Side-chain swaps in a nanobody against a plasmid stabilization protein

The target is a plasmid stabilization protein from Bacteroidota.

Target sequence: MGKKIIWSSNALEQLEDIHFYILFESKSIQVADKVVDKIFDSTEILKSKPEIYKLDPKKDNNDGSFRVYFVYDYMISYRITPENIQILRIRHTSRKPKNF

Starting nanobody, numbered sequentially like the target: EVQLVESGGGVVQPGGSLRLSCAASGFTSSILQMYWYRQAAGIERELIASILRSGATYYVDSVKGRFTISRDNSENTMYLQMNSLRAEDTGLYYCAALELYFEGGLGRIRNYWGQGTLVTVSS

Predicted complex (target, then binder):
């Protein structure tokens, strides 16, 4: 079928921070859950089409394995390896997460 | 079986203190966040405090400075220290938890709720 998706601990912490931020800004757990679910769902295509998205322009000496894409206003950074797809980072494109 | 069990509710005079506990059991995956909600009679549940696995906390303005949320990750137990209690703090207090797990290589989230513990603040 395709490569396995592996989430770094950094990416999982960032996902937790995103859920937390949306929950308190929107006052809606449903809104926060929906955003996180969309981010999770977005990774499925990478199993079969790992090179579907553009190269990360900020990665020096990128051999084609470091890539980025967007879900809502979140940029997801990932890396293609022979064995798996590594989700490296998720960041909001125009604002910092709140410190809690 | 996944369970959240609240305890520590009771009757207290205004200005008093209570400490609520929430014991989480049966989870096989990470609990990312834990929350306290409260529900006064005839009103929708309101989020009052939350705590991340990292220990980061949030409080709504009405409880900030009076309530302290904390968490013991080794026992999956969360606490709410409630000081300077007021009559408007009366209500049913619910524990909730956000679980992240992977099924078939796909991440999923799930929220769980406890049964609630009653806090009554009255003279």
């Amino acid at each position: 079928m395709g490569k396995k998706i592996i989430w770094s601990s950094n990416a999982l912490e960032q996902l937790e921070d995103i859920h937390f931020y949306i929950l308190f800004e929107s006052k809606s757990i449903q809104v926060a859950d929906k955003v996180v679910d969309k981010i999770f769902d977005s990774t499925e295509i990478l199993k079969s089409k790992p090179e579907i998205y553009k190269l990360d322009p900020k990665k020096d000496n990128n051999d084609g394995s470091f890539r980025v894409y967007f879900v809502y206003d979140y940029m997801i950074s990932y890396r293609i390896t022979p064995e798996n797809i590594q989700i490296l980072r998720i960041r909001h494109t125009s604002r910092k997460p709140k410190n809690f | 079986e996944v369970q959240l069990v609240e305890s520590g509710g009771g009757v207290v005079q205004p200005g008093g203190s209570l400490r609520l506990s929430c014991a989480a059991s049966g989870f096989t995956s990470s609990i990312l966040q834990m929350y306290w909600y409260r529900q006064a009679a005839g009103i929708e549940r309101e989020l009052i405090a939350s705590i991340l696995r990292s220990g980061a906390t949030y409080y709504v303005d009405s409880v900030k400075g009076r309530f302290t949320i904390s968490r013991d990750n080794s026992e999956n137990t969360m606490y709410l220290q409630m000081n300077s209690l007021r009559a408007e703090d009366t209500g049913l207090y619910y524990c909730a938890a956000l679980e992240l797990y992977f099924e078939g290589g796909l991440g999923r989230i799930r929220n769980y709720w406890g049964q609630g513990t009653l806090v009554t603040v009255s003279s």

Every structure and binding outcome here is computed rather than measured.

How is Gly105Tyr expected to bind relative to the starting design? Likely worse. The binder's Gly105, in CDR3, only grazes the target's Ile5 and Lys47, and with tyrosine the complex cannot be modelled reliably. The loop may need glycine's small size or backbone freedom. The starting design remains the running best.

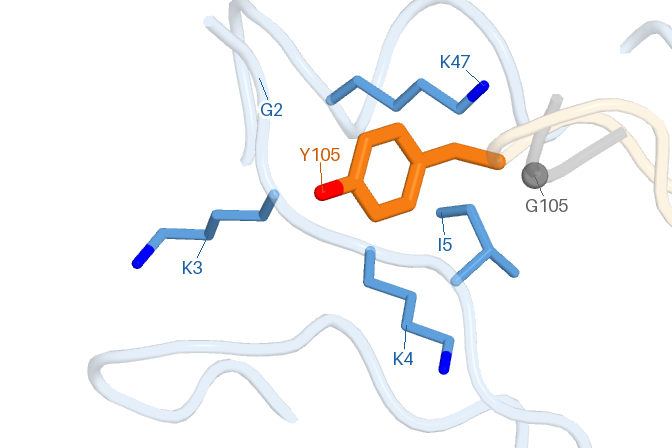
Gly105Tyr near target Ile5 and Lys47, with the old residue gray, the new one orange and target residues blue. Dashes in these pictures mark polar contacts in a single prediction; a bond that most other predictions lack is treated as absent in the text.

Does Arg53Lys make the nanobody bind better? No, predicted binding stays about the same. In CDR2, lysine keeps the backbone hydrogen bond to the target's Glu16 but loses arginine's salt bridge with it, suggesting that the bridge adds little here. Arg53 stays.

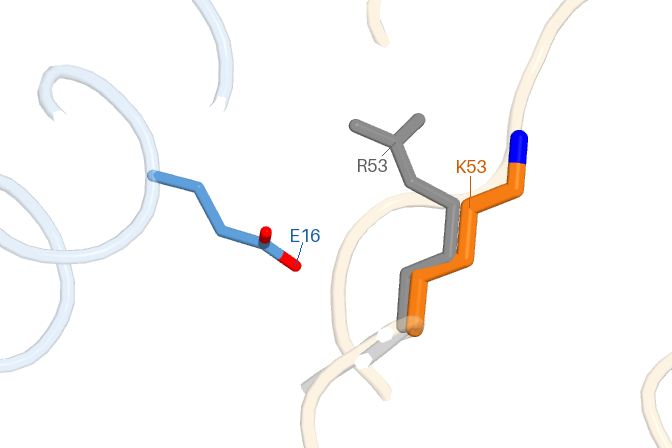
Arg53Lys beside target Glu16.

Is the Asn111Leu candidate predicted to be the better binder? No, it is predicted far worse. In CDR3, Asn111 rests against the target's Ile29 and hydrogen bonds to its Asp33. Leucine's side chain cannot form that bond, a plausible cause, though this candidate yields no dependable pose to inspect.

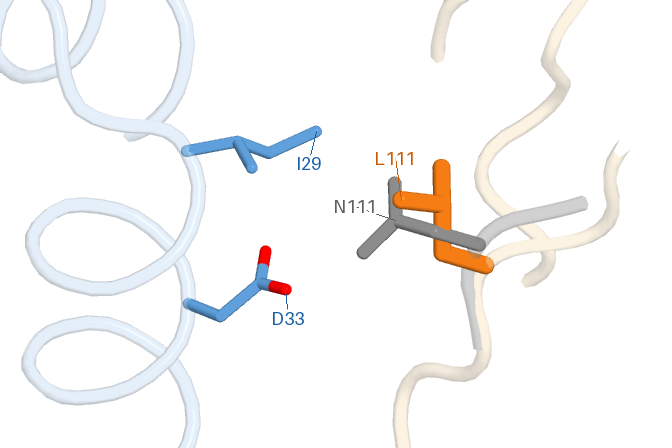
Asn111Leu with target Ile29 and Asp33.

Does Ser50Ile cost anything in binding? No, it gains predicted binding and becomes the running best. This CDR2 position trades contact with the target's Phe24 for its Phe20 and Leu23, a hydrophobic patch that may suit isoleucine. Elsewhere, binder Gln33 gains packing against target Glu16, while binder Tyr58 and Ile109 lose target Phe24 and Asp37, respectively.

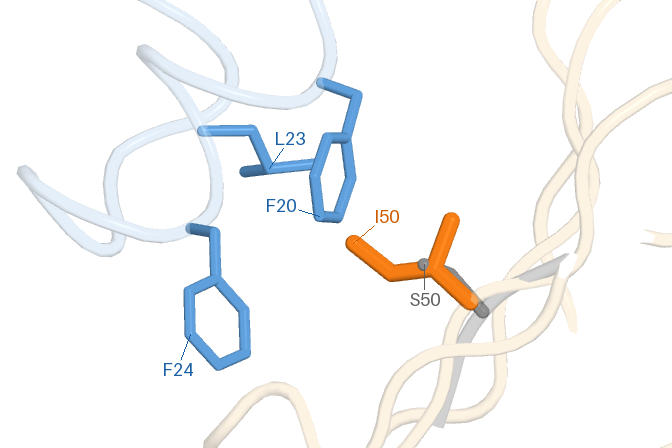
Ser50Ile with target Phe20, Leu23 and Phe24.

Should Leu98Glu go into an affinity-maturation round? No, it is predicted to undermine binding severely. Leu98, in CDR3, lies against the target's His19, and the glutamate candidate cannot be placed with confidence. Burying a charge where a nonpolar side chain sat may be too costly.

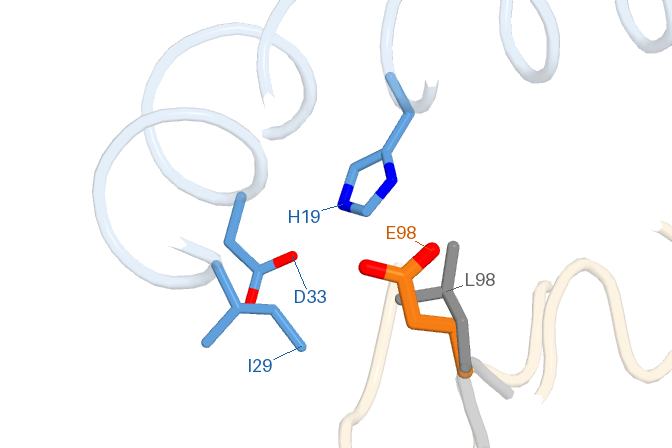
Leu98Glu with target His19, Ile29 and Asp33.

How is Leu106Ile expected to compare with the running best? It is likely comparable, so Leu106 stays. Both side chains reach the target's Glu44 from CDR3. Isoleucine also meets target Phe40, but the added contact brings no evident benefit.

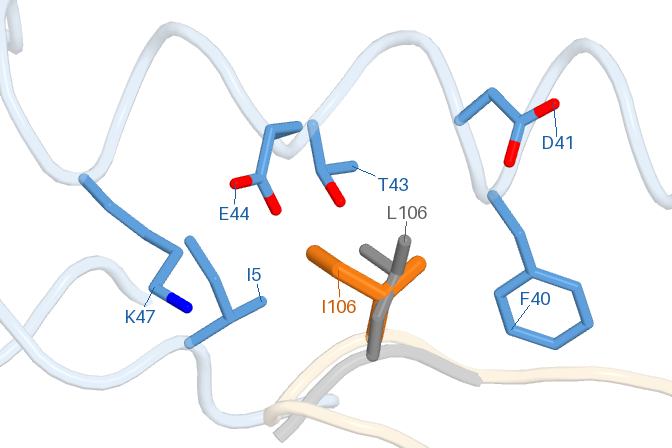
Leu106Ile with target residues including Phe40 and Glu44.

Do Ile50Ser and Tyr58Lys together make the nanobody bind better? Yes, predicted binding goes up, and this becomes the running best. In CDR2, the restored Ser50 keeps target Phe20 and trades Leu23 for Phe24, while Lys58 lies against target Phe20 and Phe24 where tyrosine met Phe20 and Phe100. Binder Leu47 also gains target Phe24, though binder Gln33 lets go of target Glu16.

This candidate differs from the start only by Tyr58Lys, so its advantage over the start belongs to that swap. Lysine's long, flexible chain and positive tip may suit the aromatic rings.

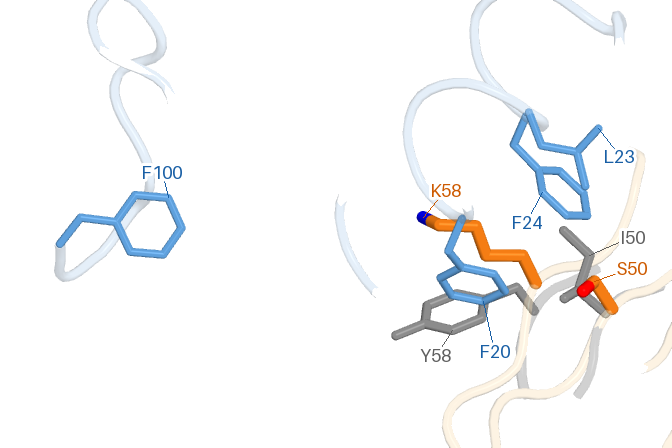
Ile50Ser and Tyr58Lys with target Phe20, Leu23, Phe24 and Phe100.

Is the candidate with Leu106Arg and Gly107Val predicted to be the better binder? No, it is predicted worse. Both original CDR3 residues only brush the target. Arginine forms a salt bridge with target Asp41 and leans on Glu44, and valine meets target Phe40, but binder Phe102 loses target Trp7. That lost aromatic contact may outweigh the gains, though the pair alone cannot show which swap is responsible.

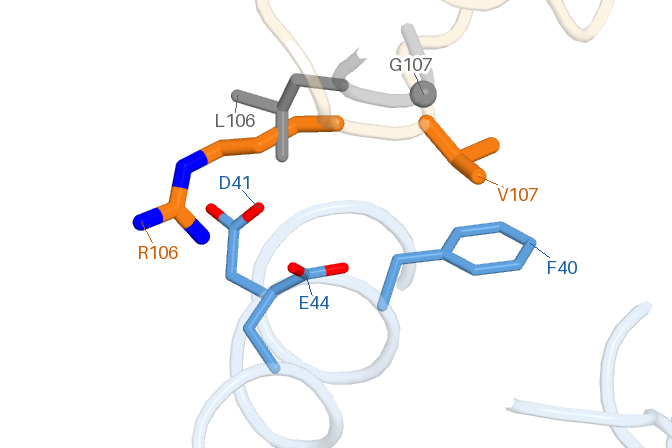
Leu106Arg and Gly107Val near target Phe40, Asp41 and Glu44, with the old binder laid onto the new pose.

Does Leu32Ala cost anything in binding? No, predicted binding improves, and Ala32 joins the running best. This CDR1 position touches the target's Glu16 either way. In CDR3, Leu100 now reaches target Glu16 and Phe102 reaches target Phe40, while Ile109 loses target Asp37. The smaller side chain may let CDR3 settle more favorably.

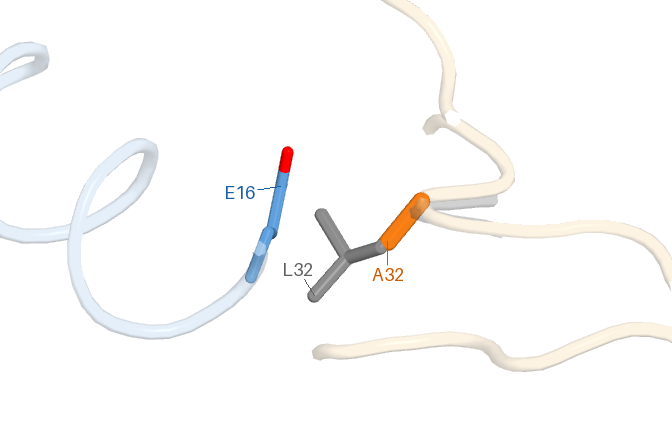
Leu32Ala beside target Glu16.

Should Leu52Arg go into affinity maturation? No, it is expected to weaken binding. In CDR2, Leu52 sits against the target's Asp17 and Phe20. Arginine keeps both and adds salt bridges to target Glu16 and Asp17, plus a hydrogen bond to the backbone of Glu13. However, the hydrogen bond to target His19 passes from binder Gln33 to Tyr35, and binder Tyr35 and Val60 lose target Ile29 and Lys27, respectively. The new charge pairs may come at the expense of the surrounding fit.

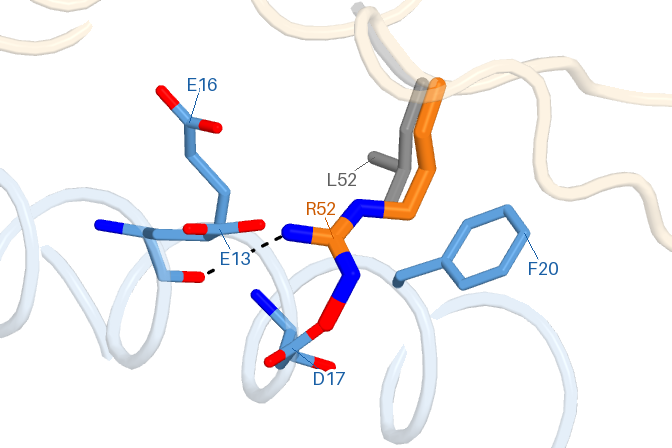
Leu52Arg with target Glu13, Glu16, Asp17 and Phe20.

What is the expected outcome of Ile51Tyr with Thr57Asn? Binding is likely impaired relative to the running best. Both original CDR2 residues skim the target's Phe20, and neither replacement holds a consistent contact. Binder Val60 loses target Lys27, and binder Gly104 loses its backbone hydrogen bond to target Lys47. The effect looks indirect and cannot be assigned to either swap.

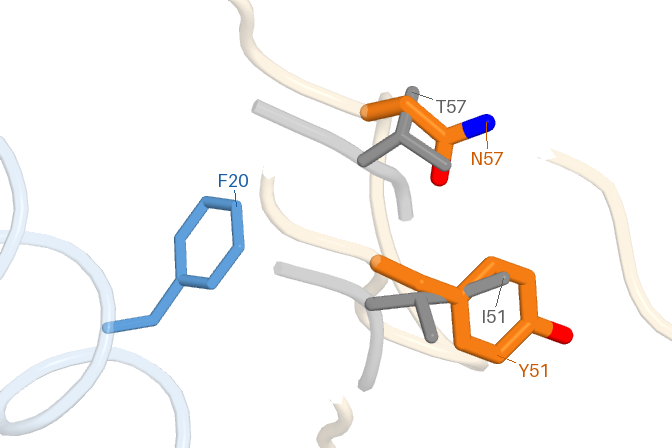
Ile51Tyr and Thr57Asn near target Phe20.

Does Gly105Ile make the nanobody bind better? No, it is modelled to bind worse. Isoleucine presses against the target's Lys4 and Lys47, where glycine made little contact. But binder Gly104 loses its bond to Lys47, and binder Leu106 leaves target Glu44. Together with the tyrosine result, this suggests that bulk at position 105 disturbs the loop.

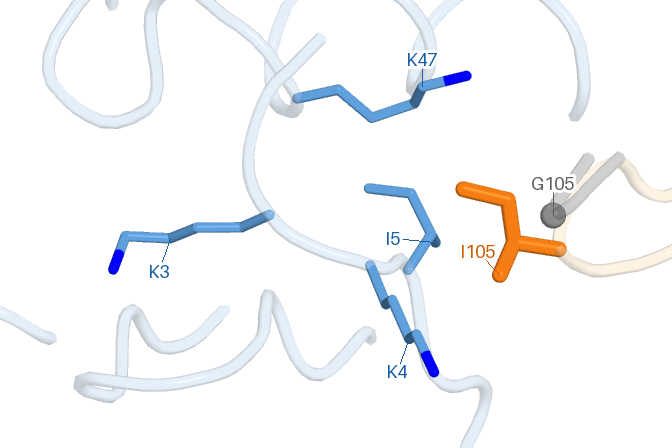
Gly105Ile with target Lys3, Lys4, Ile5 and Lys47.

Is the Gly107Ser candidate predicted to be the better binder? No, it is predicted worse. Serine makes fuller contact with the target's Phe40 than glycine does, but the backbone bond to target Lys47 shifts from binder Gly104 to Gly105, and binder Leu106 loses target Glu44. Even a small side chain seems to reshape this part of CDR3.

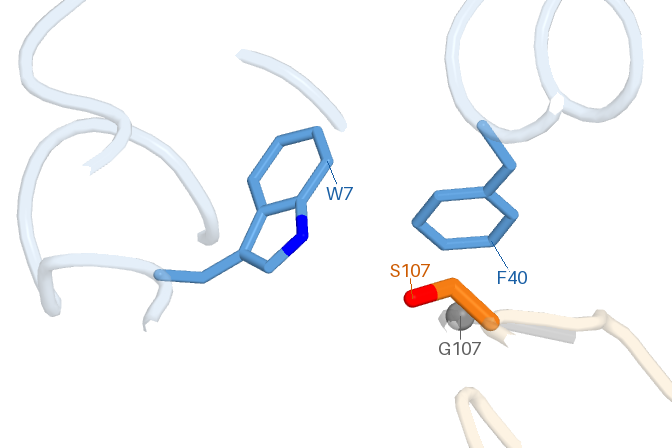
Gly107Ser with target Trp7 and Phe40.

Does Leu106Arg alone cost anything? No, predicted binding holds, although without a gain Leu106 stays. Arginine rests on the target's Glu44 as leucine does. Binder Gly104 loses its bond to target Lys47, so that loss need not be harmful in itself. The result points to Gly107Val as the likelier problem in the earlier pair, though that candidate still carried Leu32.

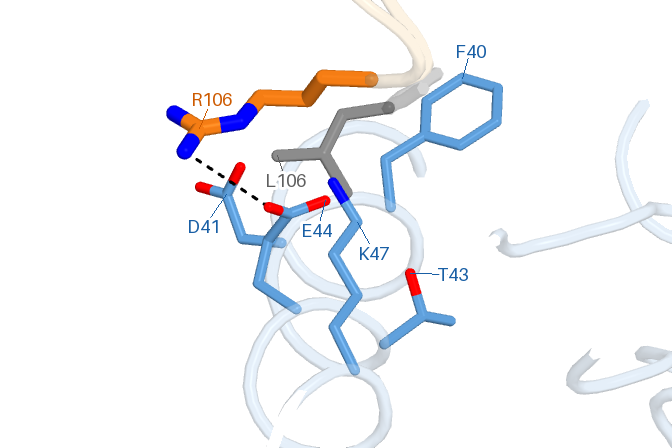
Leu106Arg with target residues including Asp41, Glu44 and Lys47.

Should Arg108Ala go into affinity maturation? No, it is predicted to undermine binding. Arg108, in CDR3, forms a salt bridge with the target's Asp41, whereas alanine scarcely reaches target Phe40. Losing the charge pair is the likely cause, though binder Val60 also slips off target Lys27.

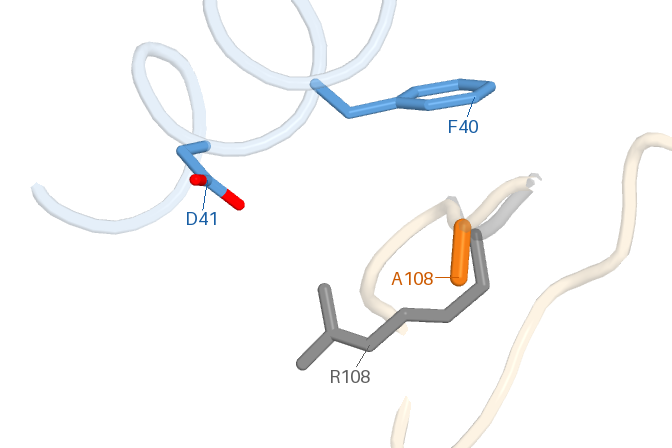
Arg108Ala with target Phe40 and Asp41.

How is Ala32Phe expected to fare against the running best? Likely worse. The ring keeps contact with the target's Glu16 and adds its His19, but binder Leu100 and Val60 lose target Glu16 and Lys27, respectively. This fits the idea that a small residue at position 32 leaves room for CDR3.

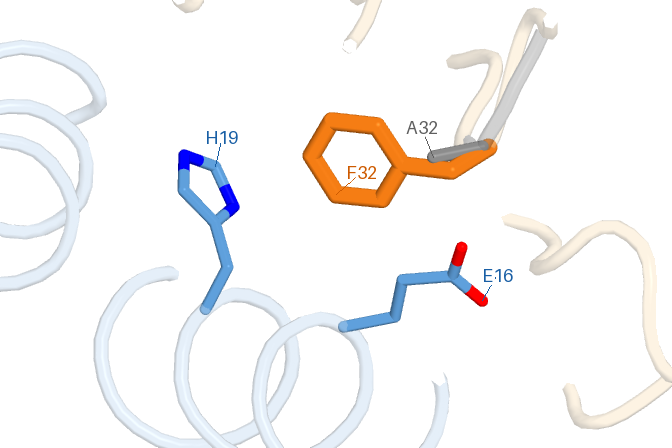
Ala32Phe with target Glu16 and His19.

Does Ile51Val make the nanobody bind better? No, computed binding is about the same, and Ile51 stays. Either CDR2 side chain only glances off the target's Phe20, so trimming one carbon seems to matter little.

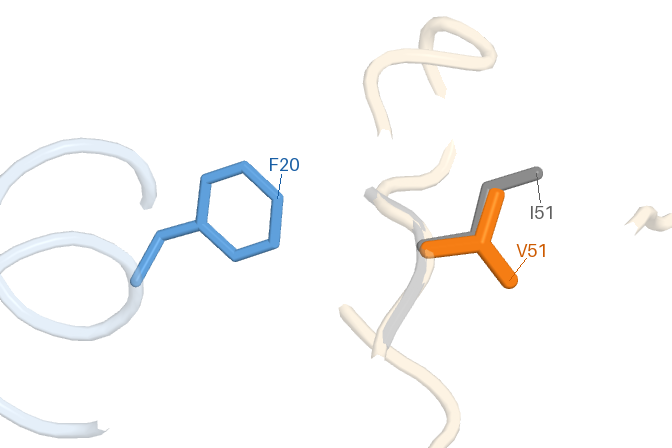
Ile51Val near target Phe20.

Is the candidate with Ala32Tyr and Ala56Phe predicted to be the better binder? No, it is predicted far worse. Tyr32 touches the target's Glu16 as alanine does, while in CDR2 the larger Phe56 makes less contact with target Phe20 than Ala56. Binder Val60 and Leu106 lose target Lys27 and Glu44, respectively. Crowding is plausible, but each swap's share is unknown.

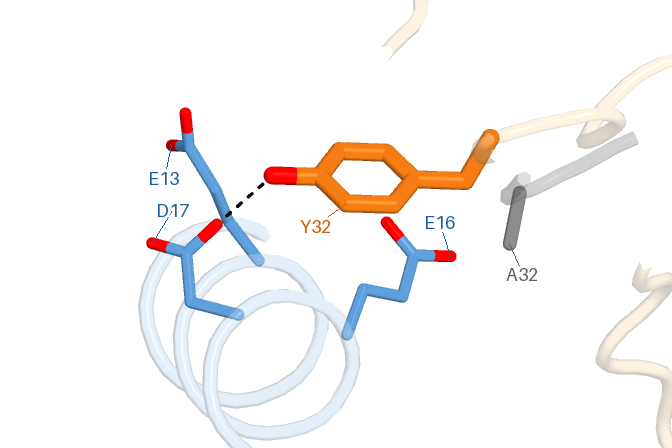
Ala32Tyr with target Glu13, Glu16 and Asp17.

The best design overall carries Leu32Ala and Tyr58Lys and is predicted to bind far better than the start, with a confidently modelled interface.

Final sequence: EVQLVESGGGVVQPGGSLRLSCAASGFTSSIAQMYWYRQAAGIERELIASILRSGATKYVDSVKGRFTISRDNSENTMYLQMNSLRAEDTGLYYCAALELYFEGGLGRIRNYWGQGTLVTVSS

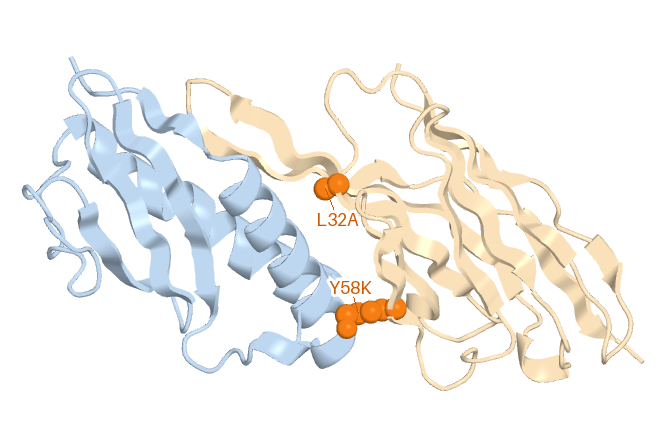
The final complex, with the target pale blue, the binder pale orange and the side chains changed by Leu32Ala and Tyr58Lys as orange spheres.

The predictions favor a binder that covers the target's Phe20, Leu23 and Phe24 with its own Leu47, Ser50, Leu52, Ala56 and Lys58, and keeps position 32 small beside target Glu16. In CDR3, they favor nonpolar Leu98 on target His19, hydrogen-bonding Asn111 at target Asp33 and positive Arg108 opposite target Asp41. Binder Leu100 and Phe102, never varied, supply hydrophobic cover around target Phe40 and Trp7.

Binder positions 51 and 53 tolerate conservative swaps, and 106 accepts isoleucine or arginine. The predictions disfavor replacing Gly105 or Gly107, adding bulk at 32, or placing glutamate at 98 or arginine at 52. Extra contacts at a swapped residue often come with losses elsewhere, so judge each swap across the whole interface.